# Nanobody mutations at the SdhE interface

Target, the FAD assembly factor SdhE from Gammaproteobacteria: MTSISKIRWQCRRGMRELDELLSSYLENKYQETSDKEKIAFNELLELSDPELVKLLLTPYQSDVPLINEMVGKIKKTKL

Starting nanobody (VHH): QVQLQESGGGLVQAGGSLRLSCAASGSTSSIRAMGWYRQAPGKEREFVAGINIFGSISYADSVKGRFTISRDNDTVYLQMNSLKPEDTAVYYCAASRFIMLRDERRYPYWGQGTQVTVSS

The site on SdhE combines a helical stretch from Lys36 to Glu46, the nearby Leu47 and Glu51, and a loop that enters a helix between Ser62 and Ile67. It mixes acidic side chains with hydrophobic ones. The starting nanobody meets it mostly through CDR3, with help from Arg32 in CDR1 and Phe54 and Ser58 in CDR2.

All structures here are modeled, so every effect on binding is a prediction, not a measurement. Mutations are always in the nanobody, which is numbered sequentially rather than by an antibody scheme. Each mutant is built on and compared with the baseline, the best design up to that point.

## CDR3 between the target's Glu43 and Asp63

With L101M and R106V, predicted binding is sharply reduced. In the baseline, the binder's Leu101 rests on target Val64, and its Arg106 forms a salt bridge with target Glu51. Valine cannot supply that charge pairing, which may matter, but the mutant has no reliable pose in which to check.

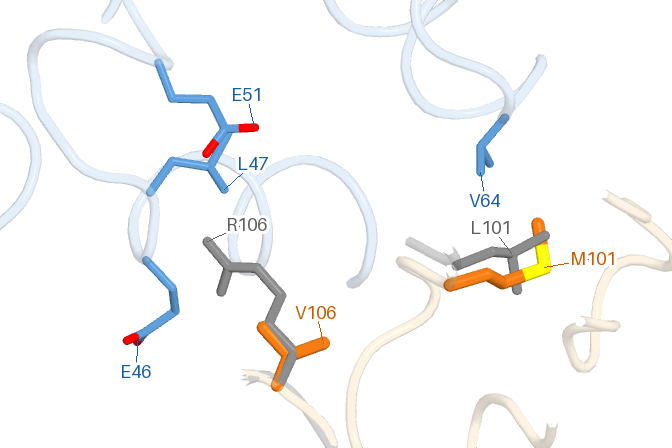
R106V and L101M overlaid on the baseline pose near target Glu51 and Val64, with old side chains gray, new ones orange and target residues blue. Here and below, any dashes link polar atoms that lie close in one sampled model; the discussion ignores those that don't recur across predictions.

The R32I and M100H mutant underperforms in silico. The binder's Arg32 normally lies against target Ile39, while Met100 contacts target Leu47 and Ile67 and hydrogen-bonds to Glu43 through its backbone. A polar, rigid histidine ring plausibly suits those hydrophobic neighbors less than flexible methionine, although the mutant's placement is uncertain.

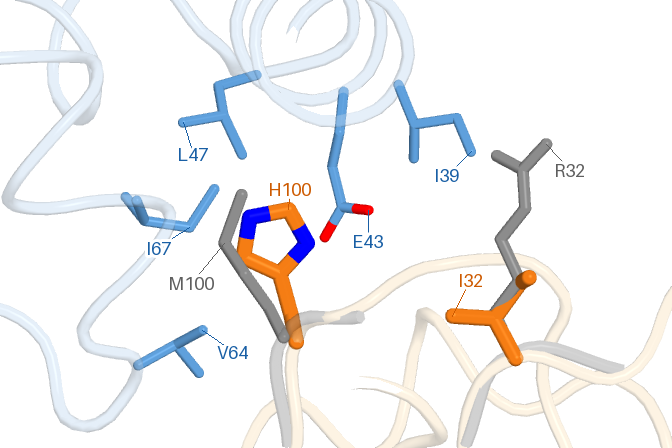
M100H and R32I overlaid on the baseline pose, with target Ile39, Glu43, Leu47 and Ile67.

Combining R97N with I99L is computed to be favorable, and this mutant becomes the baseline. Neither residue at position 97 holds a lasting contact with SdhE. Leu99 keeps the packing and backbone hydrogen bond to target Glu43 but gives up isoleucine's contacts with Val64, Leu66 and Ile67. Meanwhile, the binder's Met100 reaches target Val64 and its Arg102 settles against target Asp63. CDR3 may be seating itself better, though neither mutation can be credited alone.

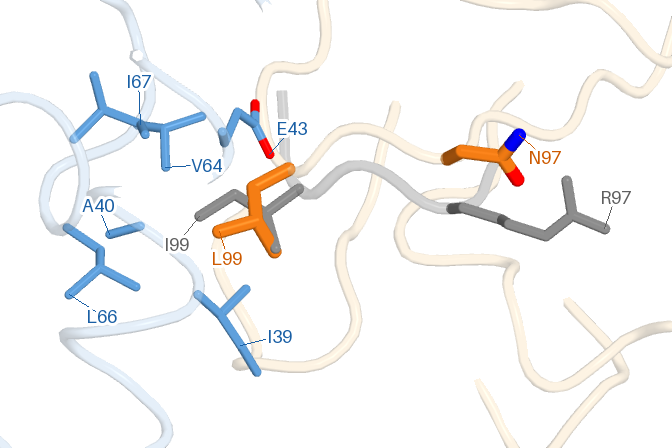
I99L and R97N, with target Ala40, Glu43, Val64, Leu66 and Ile67.

Predicted affinity is much lower with M100I and R102H, and the model finds no dependable pose. The binder's Met100 had spanned target Leu47, Val64 and Ile67, and its Arg102 had paired with target Asp63. Isoleucine is shorter and branches near the backbone, while histidine is mostly uncharged, so either contact could suffer.

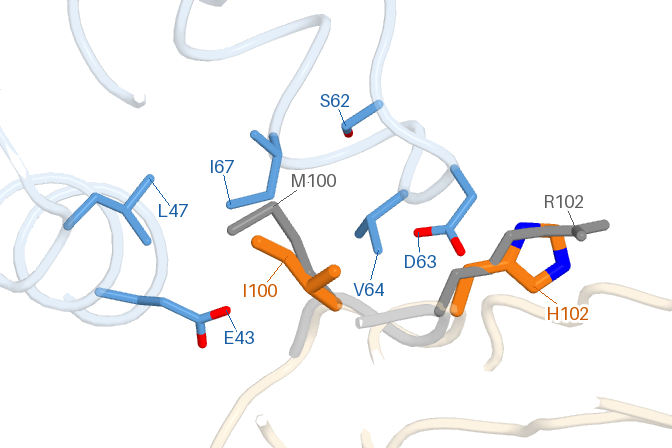
M100I and R102H, with target Leu47, Asp63, Val64 and Ile67.

## CDR2 and the target's Asp63 to Leu66 stretch

S56R together with L101I is strongly disfavored by the calculation. The binder's Ser56 only grazes target Val64 and Pro65, and Leu101 leans on that same valine. Arginine would bring a charge to a nonpolar patch, and isoleucine could restrict the CDR3 backbone. Both explanations are tentative, since the mutant cannot be placed with confidence.

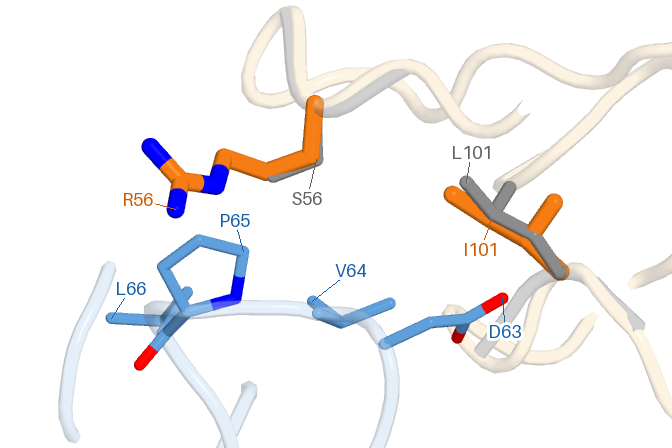
S56R and L101I overlaid on the baseline pose, with target Asp63, Val64, Pro65 and Leu66.

For S56Y with L101M, predicted binding is improved, and both mutations enter the baseline. Tyr56 covers target Val64, Pro65 and Leu66, a hydrophobic surface well suited to an aromatic ring. Met101 trades leucine's contact with Val64 for packing and a backbone hydrogen bond to target Asp63.

Elsewhere, the binder's Arg32 gains a salt bridge to target Glu43, Leu99 reaches target Ala40, and Met100 reaches target Ser62. Target Asp63 loses its hydrogen bond from Ser58 and its salt bridge from Arg102, so those appear dispensable here. L101M was also in the first mutant, which shows how little a paired result says about either member.

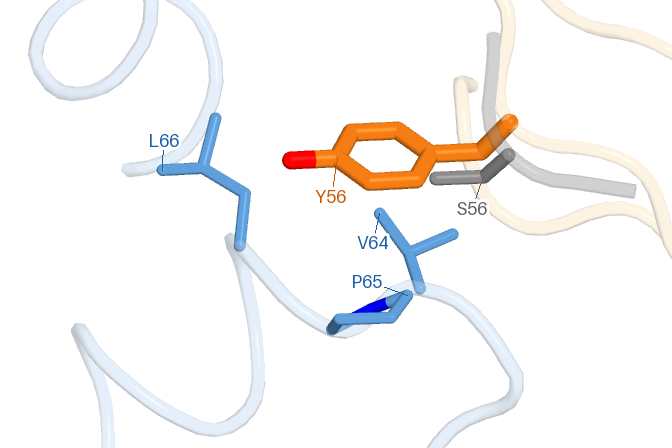
S56Y, with target Val64, Pro65 and Leu66.

The mutant carrying Y56F and F98L underperforms by a wide margin in silico. Phe56 covers the same target residues as tyrosine. Leu98 still touches target Glu43 but loses phenylalanine's contact with Leu47, and the binder's Met100 slips off target Val64. The contacts point toward position 98, although a role for the tyrosine hydroxyl cannot be excluded.

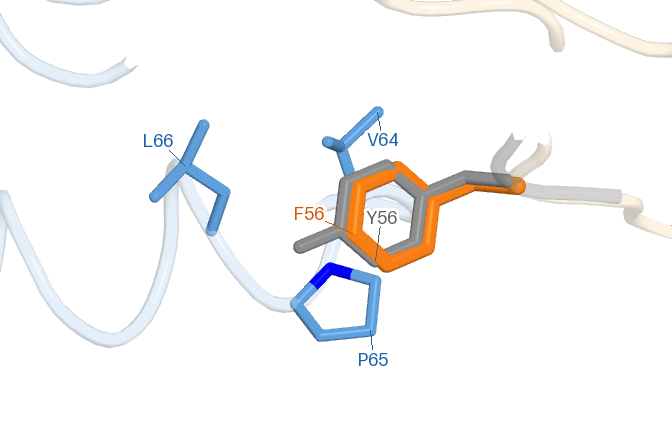
Y56F, with target Val64, Pro65 and Leu66.

F54Y plus L99G gives a far lower predicted affinity. In the baseline, the binder's Phe54 sits against target Lys36, Ile39 and Leu66, and Leu99 against target Ala40 and Glu43. Glycine removes a side chain and may loosen CDR3, while tyrosine adds a polar group in a largely nonpolar spot. No trustworthy pose emerges to distinguish these effects.

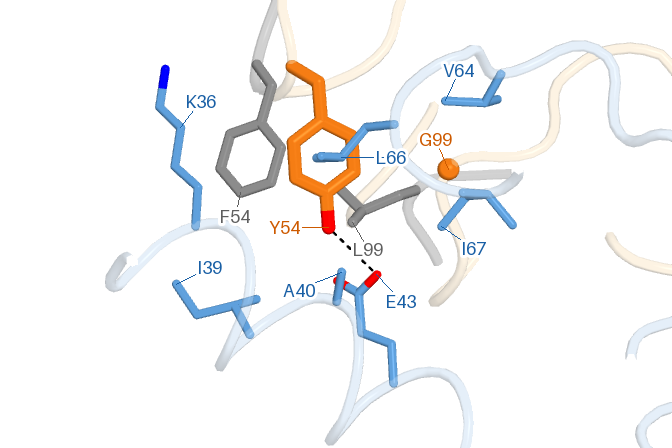
F54Y and L99G, with target Lys36, Ile39, Ala40, Glu43 and Leu66.

Pairing F54Y with R102P is computed to be highly unfavorable. The nanobody shifts on SdhE, and Tyr54 retains only target Lys36. Pro102, which has no backbone NH to donate, touches target Val64 and loses the backbone hydrogen bond that Arg102 made to Asp63.

The binder's Tyr56 leaves target Val64 and now packs and hydrogen-bonds with Lys36, while Arg32 meets target Ile39. Phe98 loses target Leu47, and Leu99 loses target Ala40. The new contacts apparently do not make up for the disrupted packing, and either mutation could drive the shift.

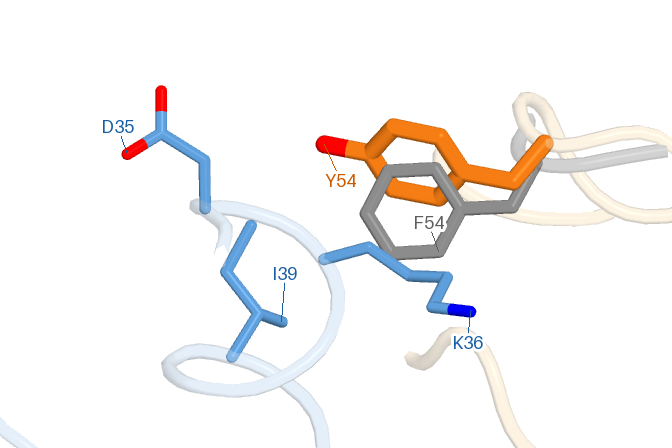
F54Y, with the baseline binder overlaid on the mutant's pose beside target Asp35, Lys36 and Ile39.

The I57T and P108V mutant outperforms the baseline in silico and replaces it. Neither original residue has a stable contact with SdhE. Thr57 just brushes target Asp63, and Val108 stays clear. The contacts do not explain the gain, which might come from an indirect effect on loop shape.

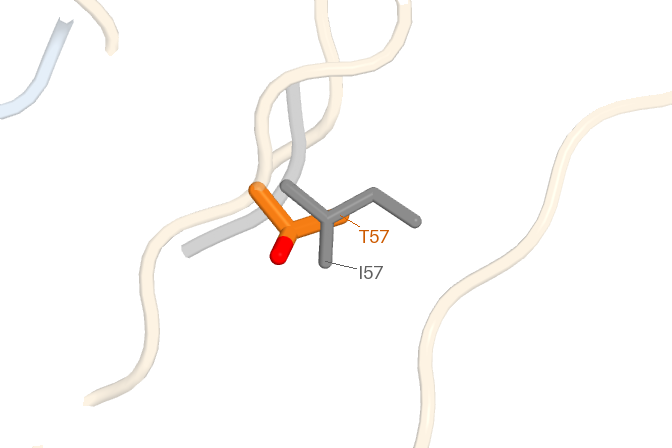
I57T, with no target residue near enough to be drawn.

## The contacts around target Glu43

When F98L is combined with L99T, predicted binding is greatly reduced. The binder's Phe98 had covered target Glu43, Glu46 and Leu47, but leucine reaches only Glu43. Thr99 keeps the backbone hydrogen bond to that glutamate and adds another through its side chain, while losing target Ala40. The added polar bond seems a poor exchange for the lost packing.

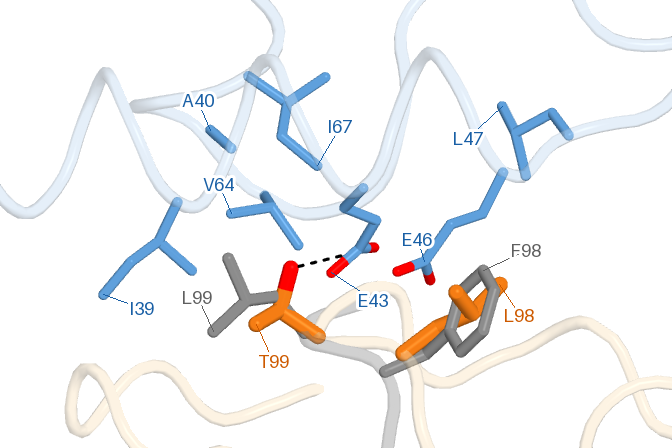
L99T and F98L, with target Ala40, Glu43, Glu46 and Leu47.

The calculation heavily disfavors L99F with R102H and leaves the pose unresolved. Phenylalanine may be too bulky for the place Leu99 occupies beside target Ala40 and Glu43. Histidine could still make a backbone hydrogen bond to target Asp63, but might not reproduce the packing of Arg102's long side chain.

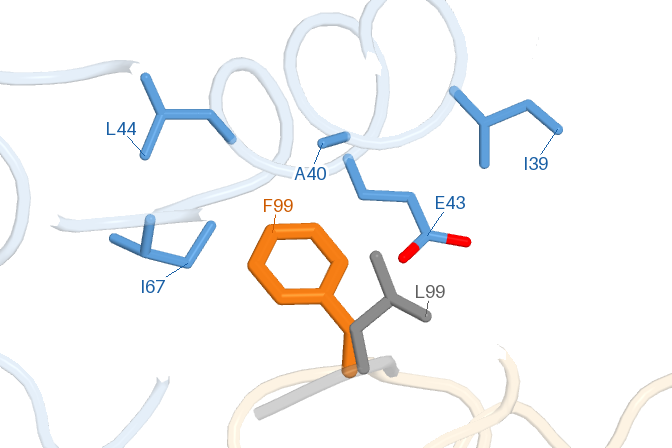
L99F, with target Ile39, Ala40, Glu43, Leu44 and Ile67.

Y56W and F98N together lower predicted affinity substantially. Tryptophan enlarges the ring that lies over target Val64, Pro65 and Leu66, and small, polar asparagine replaces the ring over target Glu43, Glu46 and Leu47. Crowding at one spot or lost coverage at the other is plausible, but the modeled complex is too uncertain to tell.

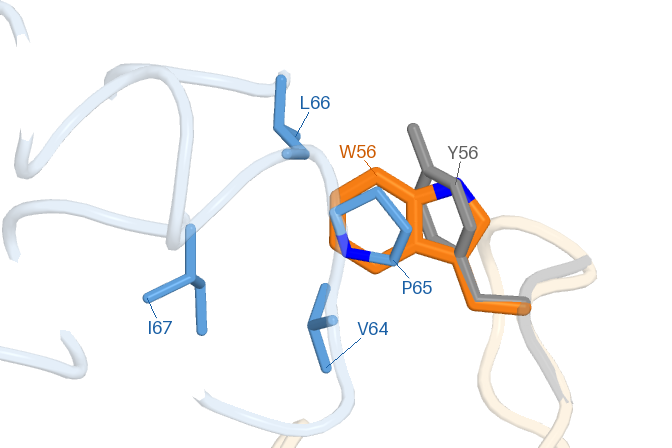
Y56W overlaid on the baseline pose, with target Val64, Pro65, Leu66 and Ile67.

## The CDR1 and CDR2 flanks of the interface

With Y56G and M101L, the design markedly underperforms in silico. Gly56 leaves the target's Val64 to Leu66 patch without its aromatic cover. Leu101 returns to target Val64, and the backbone hydrogen bonds from binder positions 101 and 102 to target Asp63 both disappear. Met100 also loses packing on target Glu43 and Ser62. Ser58 regains its hydrogen bond to Asp63, which appears insufficient. The result supports the Tyr56 and Met101 pair without separating their contributions.

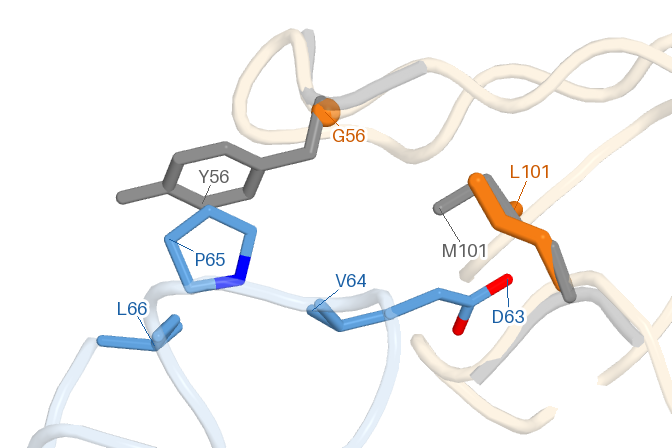
Y56G and M101L, with target Asp63, Val64, Pro65 and Leu66.

Predicted binding is severely reduced by R32K with L99F, and no convincing pose is found. Lysine preserves the charge of the binder's Arg32 but changes the shape presented to target Ile39. Phenylalanine again replaces the leucine beside target Ala40, which strengthens the suspicion of crowding without proving it.

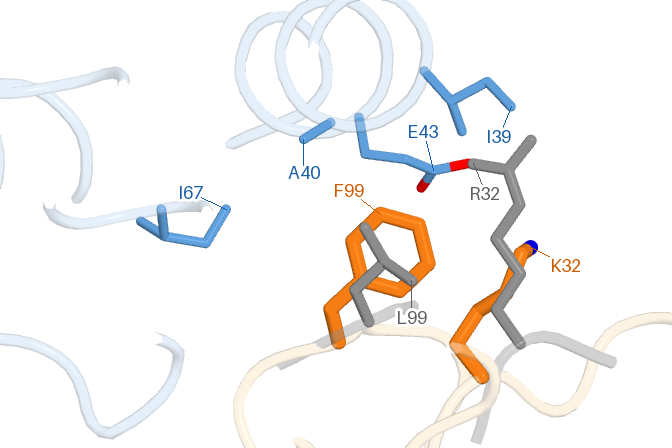
L99F and R32K, with target Ile39, Ala40, Glu43 and Ile67.

The S58Y and D103G combination is computed to be very unfavorable. The binder's Ser58 sits against target Asp63, where a tyrosine may not fit. Glycine removes the like-charge pairing of binder Asp103 with target Glu51, which might be expected to help, but it could also make CDR3 more flexible. Without a reliable pose, the cause remains open.

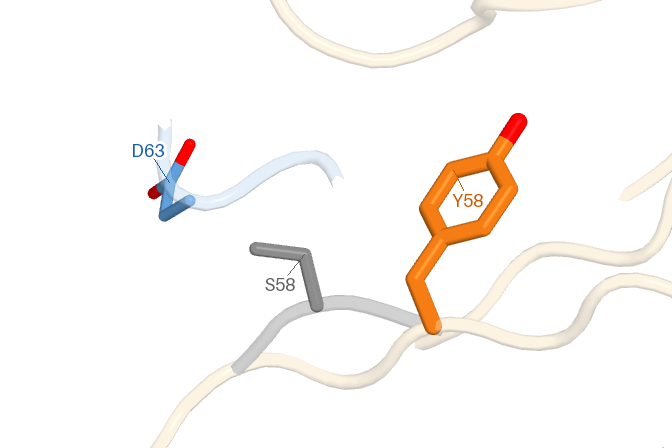
S58Y, with target Asp63.

For Y56R with N97E, predicted affinity is far lower and the binding arrangement is unclear. Arginine replaces the ring over target Val64, Pro65 and Leu66. Glutamate puts a negative charge where the binder's Asn97 had skimmed target Glu43. Both changes look like chemical mismatches, though neither is tested alone.

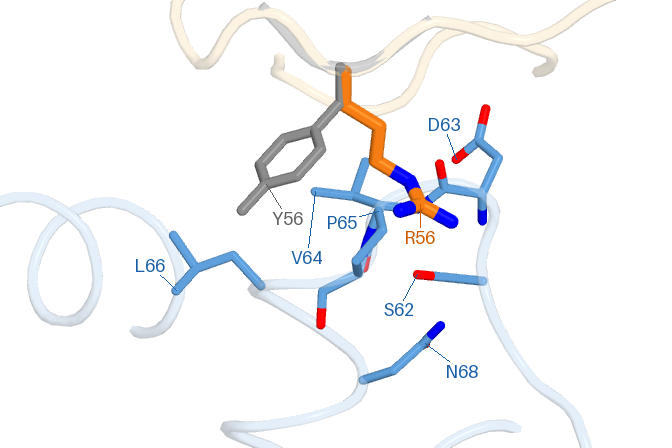
Y56R overlaid on the baseline pose, with target Asp63, Val64, Pro65 and Leu66.

R32A alongside F98L is strongly disfavored by the calculation. Ala32 loses arginine's contact with target Ile39, and Leu98 again keeps target Glu43 while missing Glu46 and Leu47. Every mutant containing F98L shows both lost coverage and a large predicted penalty, which suggests that the ring matters, although another mutation always accompanies it.

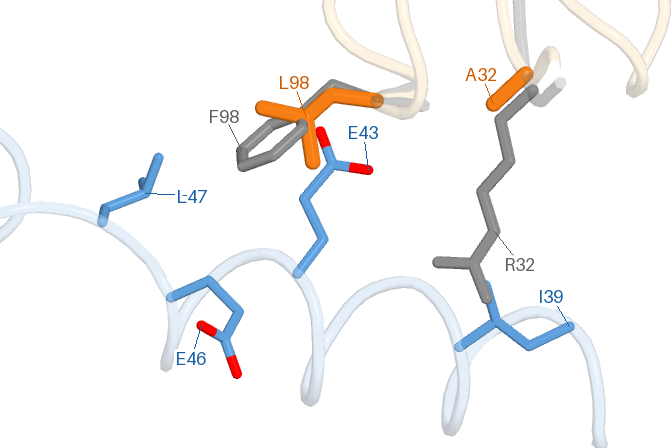
F98L and R32A, with target Ile39, Glu43, Glu46 and Leu47.

## The assembled interface

The best design overall carries S56Y, I57T, R97N, I99L, L101M and P108V. It greatly outperforms the starting nanobody in silico, and its interface is modeled with confidence.

Final nanobody: QVQLQESGGGLVQAGGSLRLSCAASGSTSSIRAMGWYRQAPGKEREFVAGINIFGYTSYADSVKGRFTISRDNDTVYLQMNSLKPEDTAVYYCAASNFLMMRDERRYVYWGQGTQVTVSS

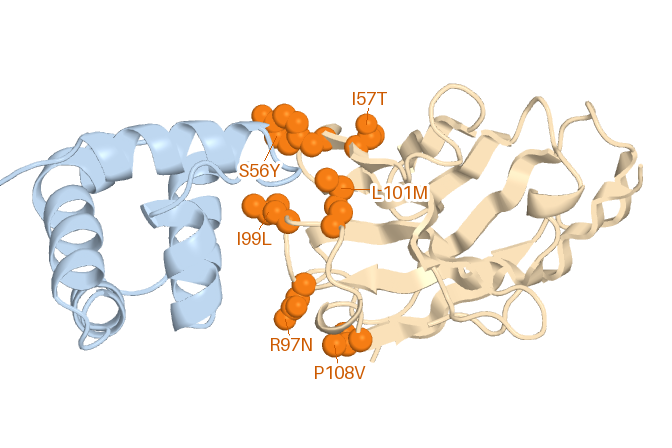
The whole final complex, with SdhE pale blue, the nanobody pale orange and side chains that differ from the start as orange spheres.

## What SdhE wants from a binder

The predictions favor a CDR3 that combines hydrophobic packing with backbone hydrogen bonds. The binder's Phe98 supplies a broad ring over target Glu43, Glu46 and Leu47, Leu99 fits beside target Ala40, and flexible Met100 reaches target Leu47, Val64 and Ile67. The backbone at positions 99 and 100 bonds to target Glu43, and that of Met101 and Arg102 to target Asp63. The binder's Arg105 and Arg106 provide positive partners for target Glu51, despite the nearby binder Asp103.

On the flanks, the calculation favors Phe54 against target Lys36, Ile39 and Leu66, and Tyr56 over target Val64, Pro65 and Leu66. It also keeps a small Ser58 beside target Asp63 and a long Arg32 against target Ile39.

The changes to avoid, on these predictions, are shrinking Phe98, replacing Met100, making position 99 tiny, polar or aromatic, and adding a hydroxyl to Phe54. Arginine or glycine at 56, histidine or proline at 102, and removal of the charge at 106 also appear only in disfavored mutants. Because all mutations come in pairs, each single-position preference remains an inference.